The target is a 2'-5' RNA ligase family protein from Nonomuraea. Its site combines strands bearing polar and aromatic side chains, part of a helix, and loops that carry both positive and negative charges.

Target sequence: MSQTALVVLVPEADAVAGEVRARYDRPGIPAHVTIMYPFLPGIPAADLAALFTPFAAFDATFPTFARRPGLLYLAPASPSPFEALTAAVTRRWPTAIPYGGRYPDPVPHLTIAQDQPDDTFTRIEESLGPRLPIESSVTEITRVTFAAGTWHPDGTFPLNH

The starting design is an 86-residue helical minibinder: MSLRDLDEDEMDEFLRALAKNPEILEKLAGMLAHMEMSEEELEAIFKDPKSMDPEQRKIIARSIRREADEYEDEFGEFVKEFLKKR

A model of the two together, with the target as the first chain:
Amino acid sequence: MSQTALVVLVPEADAVAGEVRARYDRPGIPAHVTIMYPFLPGIPAADLAALFTPFAAFDATFPTFARRPGLLYLAPASPSPFEALTAAVTRRWPTAIPYGGRYPDPVPHLTIAQDQPDDTFTRIEESLGPRLPIESSVTEITRVTFAAGTWHPDGTFPLNH
Amino acid sequence: MSLRDLDEDEMDEFLRALAKNPEILEKLAGMLAHMEMSEEELEAIFKDPKSMDPEQRKIIARSIRREADEYEDEFGEFVKEFLKKR
Repeated sequence: MSQTALVVLVPEADAVAGEVRARYDRPGIPAHVTIMYPFLPGIPAADLAALFTPFAAFDATFPTFARRPGLLYLAPASPSPFEALTAAVTRRWPTAIPYGGRYPDPVPHLTIAQDQPDDTFTRIEESLGPRLPIESSVTEITRVTFAAGTWHPDGTFPLNH
Repeated sequence: MSLRDLDEDEMDEFLRALAKNPEILEKLAGMLAHMEMSEEELEAIFKDPKSMDPEQRKIIARSIRREADEYEDEFGEFVKEFLKKR
């Protein structure tokens, strides 16, 4: 059974942090904010399009780093639009729970690095800090599916502009 | 002895053993939820650890080692049995 996720891709973050992410995060999905992981298999694209069409497109700003144990990430200045999208997915499909309920208090975030010493996180922050804030127009949700050893985009679902 | 004491080849052997045990992989995937890796993804990667990108492999191994003291019952039992054979 193929694993799926719903993400907001943030290509502007790859322009700034792509080399750091390639070295200190796992390969897989390009720079993104997760809306739902894991998502459900077999959901028709039309149902996703219908879910997301009523939500306004919005501008996201990533002005600062934040940390959790083992994680360095960019926090959006306004998490609420992302949280609203996640809540809508769970309301529509109640078995779609962020991280299956296994990760406490998930917040919208864009991962930069995983499982490095704190001084490595500090060096990354010093290196990338002058290039913050990162700005992105969020206009669509992307479904990604894990198949043949890697993640593949297999649908995009516009927000209302 | 703990997973922290394994060298690179021993860690690869551990990863391959995990790939053969889906119930244990499920537990590990839950413990590593922050990495957004499914048990399918972990299984695919762990079948041949030497083919894995070396930097990705280091990150995954470090994550497993960081979780070493928080192992749950079935995962902890699997780790103990693996380490006994070494």

The binder's second helix lies against the target's Tyr103, and the loop after it reaches the target's His32, Thr34, Tyr37 and Tyr99. Helix 3 meets the target's Phe146, while helix 4 runs past its Tyr24, Gln114 and Asp115. All structures and binding changes here are computed predictions, not laboratory observations. Each mutant of the binder is compared with the baseline, the best design so far.

What happens with E40S in helix 3 and I59K in helix 4? The mutant is predicted to bind far worse. Glu40 only grazes the target, but Ile59 rests against the target's Tyr24, Asp25 and Gln114. Putting a charge there may spoil the packing, though the mutant has no reliable pose to confirm it.

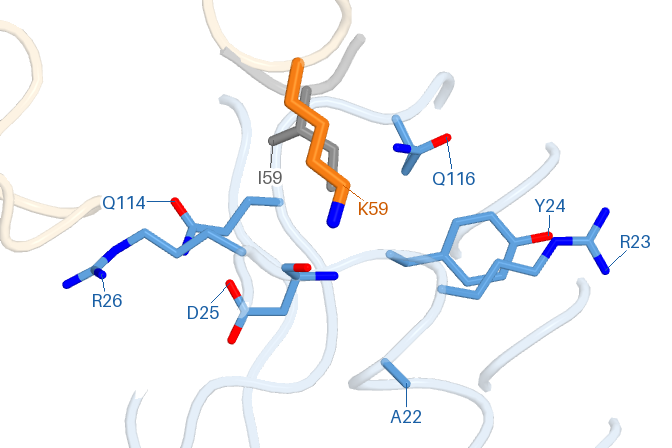
I59K near the target's Tyr24, Asp25 and Gln114, with the old side chain gray, the new one orange and target residues blue. The close-ups each come from a single predicted structure, whose polar contacts are dashed; only those that persist from model to model count as bonds in the text.

How about E40K with I59L? This pair ranks lower. Leucine is hydrophobic like isoleucine but branches differently, so shape may matter beside the target's Tyr24. The charge reversal at binder position 40 could also be responsible, and the binder's placement is too uncertain to tell.

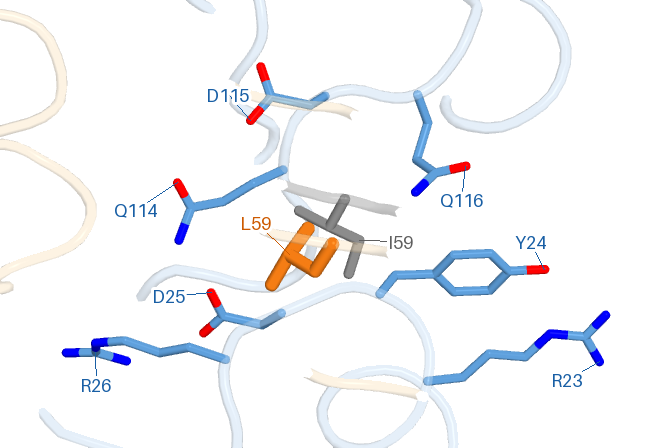
I59L beside the target's Tyr24, Asp25 and Gln114.

What does H34Q do in helix 2? The modelled interface improves, making this the baseline. Histidine touches the target's Tyr103 and hydrogen-bonds to its Asp115. Glutamine gives up that bond, but nestles against the target's Leu71 and Tyr103 and gains a backbone hydrogen bond with the latter. Its flexible, neutral side chain seems to fit here better than the ring.

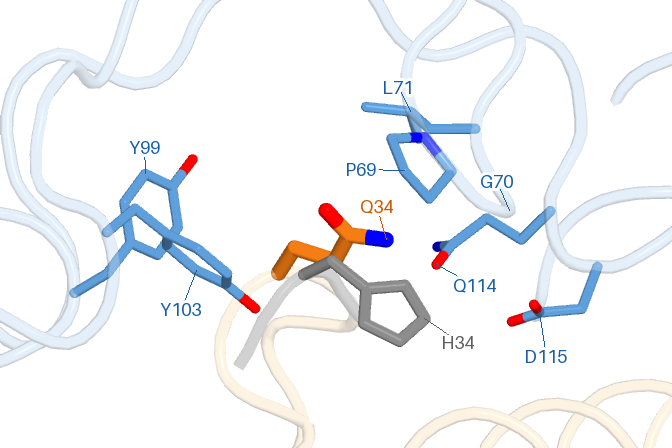
H34Q among the target's Leu71, Tyr103 and Asp115.

How do M35F and E36G fare, where helix 2 runs into the loop? They come out far behind in the prediction, with no dependable pose. Met35 makes little contact, whereas Glu36 hydrogen-bonds to the target's His32, Thr34 and Tyr99 and leans on its Tyr37. Glycine has no side chain to do this, although the bulky phenylalanine may share the blame.

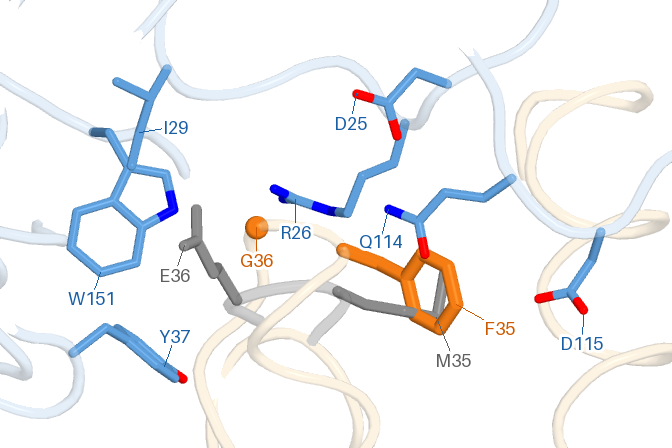
M35F and E36G laid onto the baseline pose, near the target's Arg26, Tyr37 and Gln114.

What about E36S with R66N in helix 4? Predicted binding is much weaker, and the binder cannot be placed with confidence. Serine can form hydrogen bonds but probably lacks the reach of Glu36. Neutral asparagine, meanwhile, cannot keep the salt bridge from Arg66 to the target's Asp115.

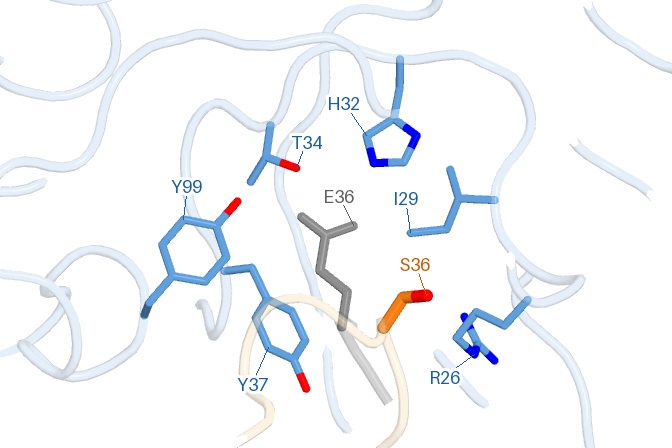
E36S on the baseline pose, with the target's His32, Thr34 and Tyr99.

Where does A33E in helix 2, paired with E36N, leave the design? It ranks far lower, with no clear binding arrangement. The small Ala33 sits against the target's Tyr99, where glutamate may be crowded. Asparagine is shorter than Glu36 and uncharged, so being polar may not be enough in this loop.

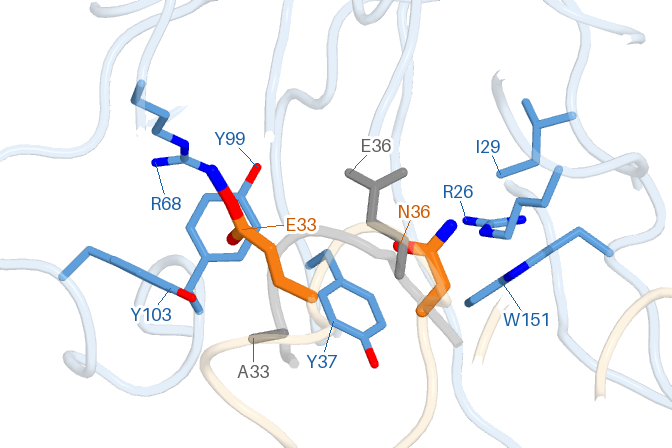
A33E and E36N near the target's Tyr37, Tyr99 and Tyr103.

What is the effect of K58E in helix 4? The prediction is essentially unchanged, and the baseline keeps its lysine. Neither side chain makes lasting contact with the target, which probably explains why reversing the charge matters so little.

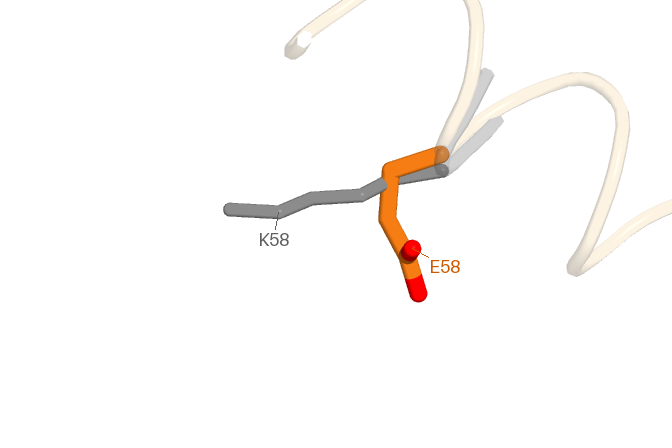
K58E, with no target residue close enough to be drawn.

What if helix 4 takes both I59K and E67N? The modelled interface deteriorates sharply, leaving the pose unresolved. Lysine again replaces the isoleucine packed against the target's Tyr24, and asparagine removes the charge that lets Glu67 form a salt bridge with the target's Arg102. Either change could contribute.

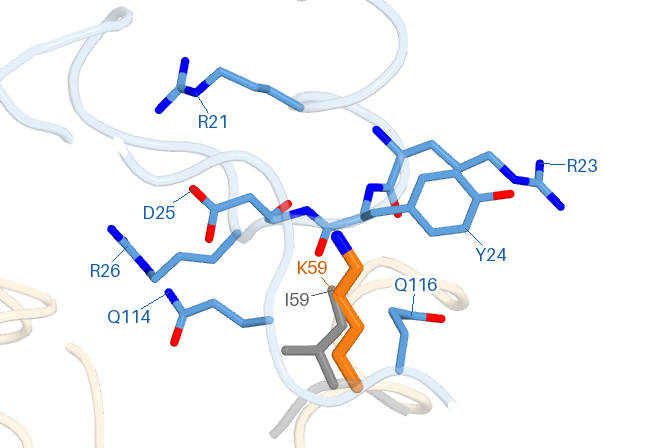
I59K overlaid on the baseline pose, beside the target's Tyr24, Asp25 and Gln114.

How does the binder respond to a pair of tyrosines, E36Y and R62Y? It is predicted to bind far more weakly, and no trustworthy pose emerges. An aromatic ring is unlikely to reproduce the hydrogen bonds of Glu36. In helix 4, the mutant also gives up Arg62, which lies against the target's Asp115 and hydrogen-bonds to its backbone.

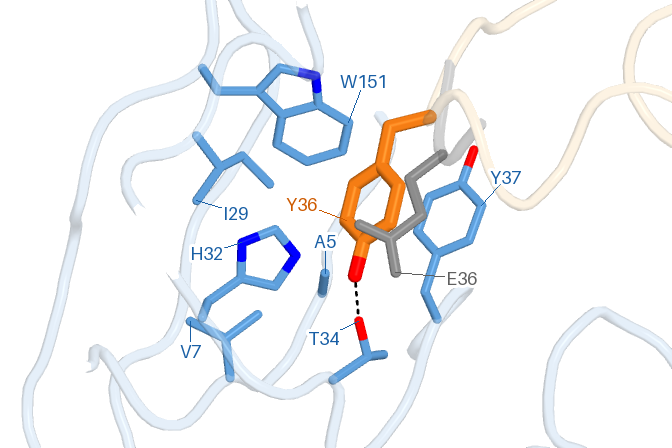
E36Y among the target's His32, Thr34, Tyr37 and Trp151.

What follows from S63L and E67R, both in helix 4? The mutant falls far behind in the prediction. Its placement is uncertain, but chemistry suggests reasons: leucine lacks the hydroxyl with which Ser63 bonds to the target's Asp115, and arginine puts a positive charge where Glu67 paired with the target's Arg102.

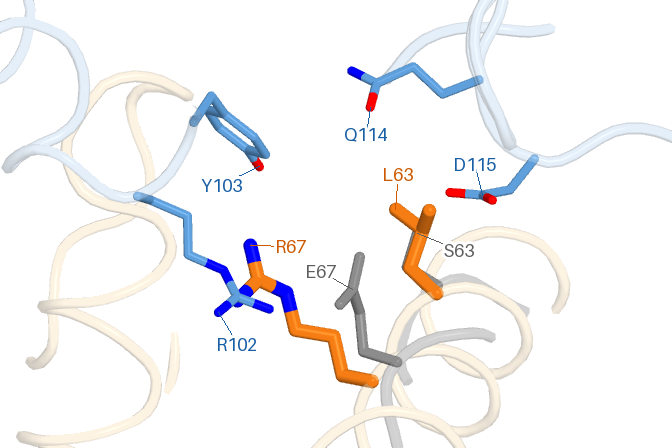
S63L and E67R laid onto the baseline pose, near the target's Arg102 and Asp115.

And Q56E with R62Q, on the same helix? These rank much lower. Gln56 touches the target's Pro27, while the new glutamate forms a salt bridge with its Arg26. Gln62, however, only brushes the target's Asp115, losing the bond to its backbone. Packing also drops away between Glu36 and the target's Tyr99, and between Ile59 and the target's Gln114. The added bridge apparently cannot offset these losses.

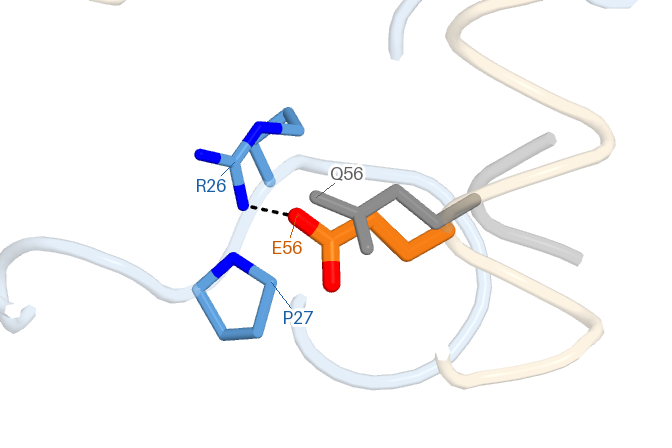
Q56E beside the target's Arg26 and Pro27.

What do S38R in the loop and Q56L in helix 4 bring? The binder is predicted to bind much worse and has no settled pose. Ser38 skims the target's Gln3, Tyr37 and Phe146, so arginine may be too large for that spot. Leucine also replaces a polar side chain beside the target's Pro27, and the effects cannot be separated.

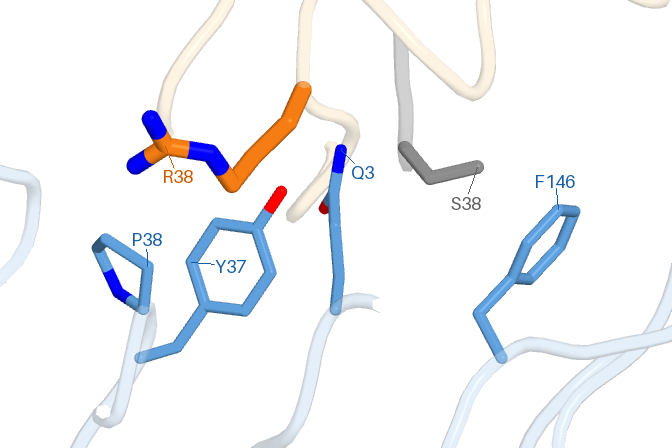
S38R near the target's Gln3, Tyr37 and Phe146.

How does G30L in helix 2 combine with E67Q? The pair comes out ahead in the prediction, and both join H34Q in the baseline. Gly30 hardly reaches the target, whereas leucine packs against its Gly100 and Arg102. Gln67 holds the same arginine through a hydrogen bond in place of a salt bridge, and the binder's Ala33 now touches it too. Fuller packing here plausibly outweighs losses elsewhere, including the salt bridge from Glu41 to the target's Arg26.

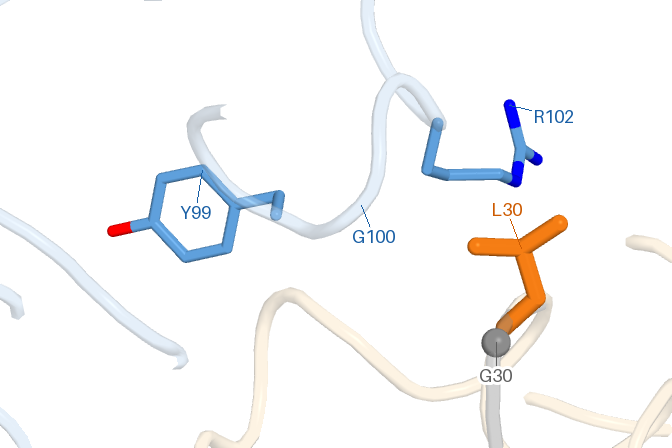
G30L with the target's Tyr99, Gly100 and Arg102.

What happens when helix 4 carries Q56R and I59V? The modelled interface deteriorates badly. Gln56 now rests on the target's Arg26, so arginine there brings like charges together. Valine, a carbon shorter than isoleucine, keeps only glancing contact around the target's Tyr24 and Gln114. Repulsion and looser packing probably both count.

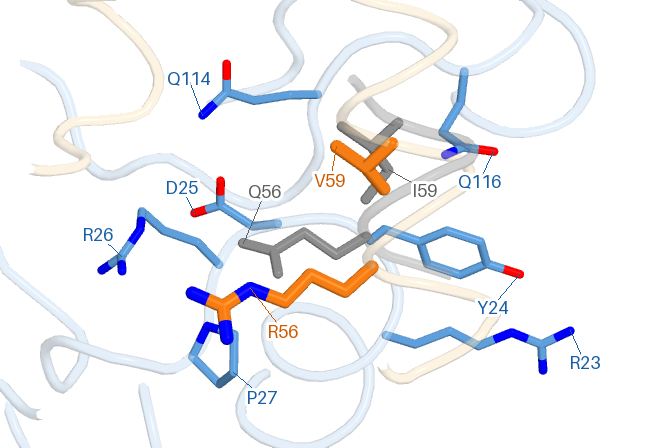
Q56R and I59V near the target's Tyr24, Arg26 and Gln114.

How do Q34M and M35I perform in helix 2? They rank far lower. Met34 lies against the target's Tyr99, Tyr103 and His109, but loses glutamine's contact with Leu71 and backbone bond with Tyr103. Ile35 engages the target's Arg26 and Gln114 more than Met35 does, while the binder's Leu30 and Ala33 lose some packing. These mixed changes do not readily explain so large a drop.

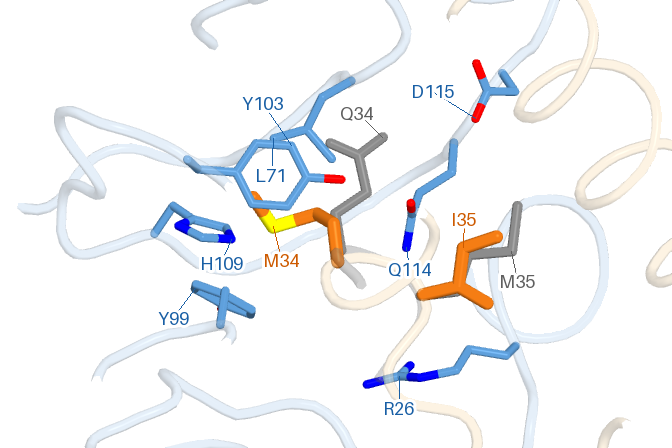
Q34M and M35I among the target's Leu71, Tyr103, His109 and Gln114.

What about Q34K together with E36N? Binding is predicted to be far weaker, with no convincing pose. Lysine brings a charge to where Gln34 meets the target's Leu71 and Tyr103, and asparagine again seems a poor stand-in for the glutamate that reaches the target's His32 and Thr34.

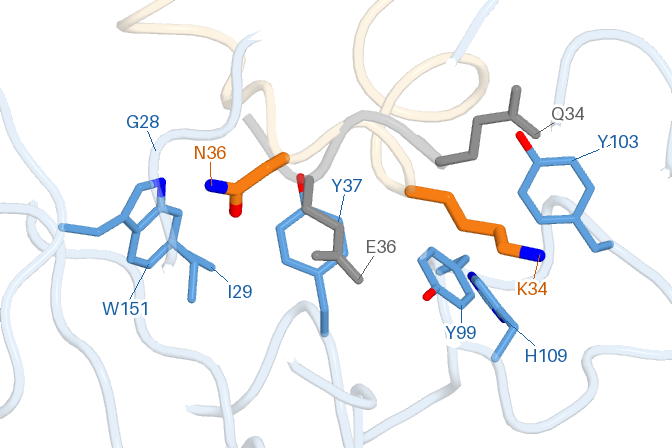
Q34K and E36N on the baseline pose, with the target's Tyr37, Tyr99 and Tyr103.

What comes of E55N with K58E in helix 4? The mutant is predicted to bind better and becomes the baseline. Glu55 lies against the target's Arg26, whereas asparagine meets its Arg23. Elsewhere, Ser38 gains packing with the target's Gln3, and Arg62 with the target's Pro117. Position 58 still makes no lasting contact, and K58E alone was neutral earlier, so E55N is the likelier cause, though it is untested by itself.

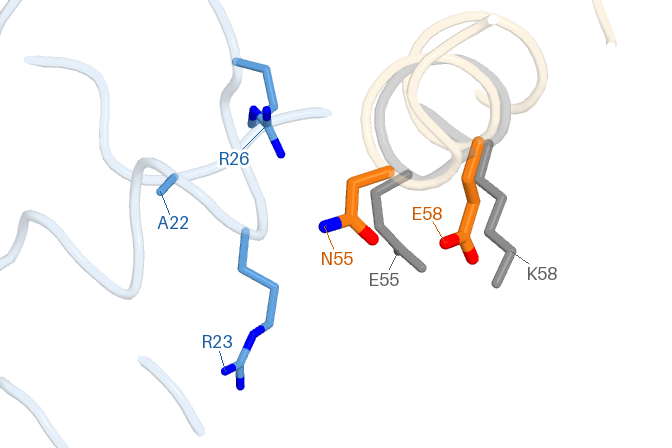
E55N and K58E, with the target's Ala22, Arg23 and Arg26.

The best design overall carries G30L, H34Q, E55N, K58E and E67Q. It ranks far higher than the start, and its interface is predicted with confidence.

Final sequence: MSLRDLDEDEMDEFLRALAKNPEILEKLALMLAQMEMSEEELEAIFKDPKSMDPNQREIIARSIRRQADEYEDEFGEFVKEFLKKR

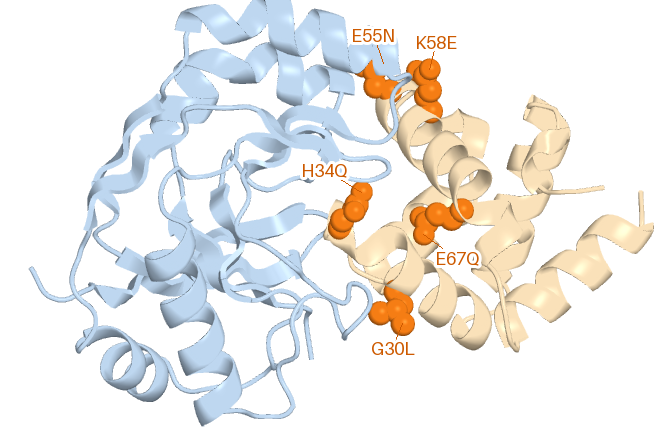
The final complex, with the target pale blue, the binder pale orange and the side chains that differ from the start as orange spheres.

So what does this target want from a binder? The predictions favor a glutamate at loop position 36, long enough to hydrogen-bond with the target's His32, Thr34 and Tyr99, and an isoleucine at 59 against the target's Tyr24, Asp25 and Gln114. Every mutant replacing either ranks lower, although each also carries a second substitution.

On helix 2, they favor a neutral glutamine at 34 beside the target's Leu71 and Tyr103, the only gain traced to a lone substitution. Around the target's Arg102, the preferred combination is a hydrophobic Leu30, a small Ala33 and a hydrogen-bonding Gln67. Helix 4 does best with Arg62, Ser63 and Arg66 offering positive charge and hydrogen-bond donors to the target's Asp115, and with Asn55 beside the target's Arg23.

More tentatively, the predictions argue against bulk at binder position 38 and against positive charges at 56 or 67, which face target arginines. They also suggest that a new contact is no sure gain when it comes at the cost of those already holding the interface together.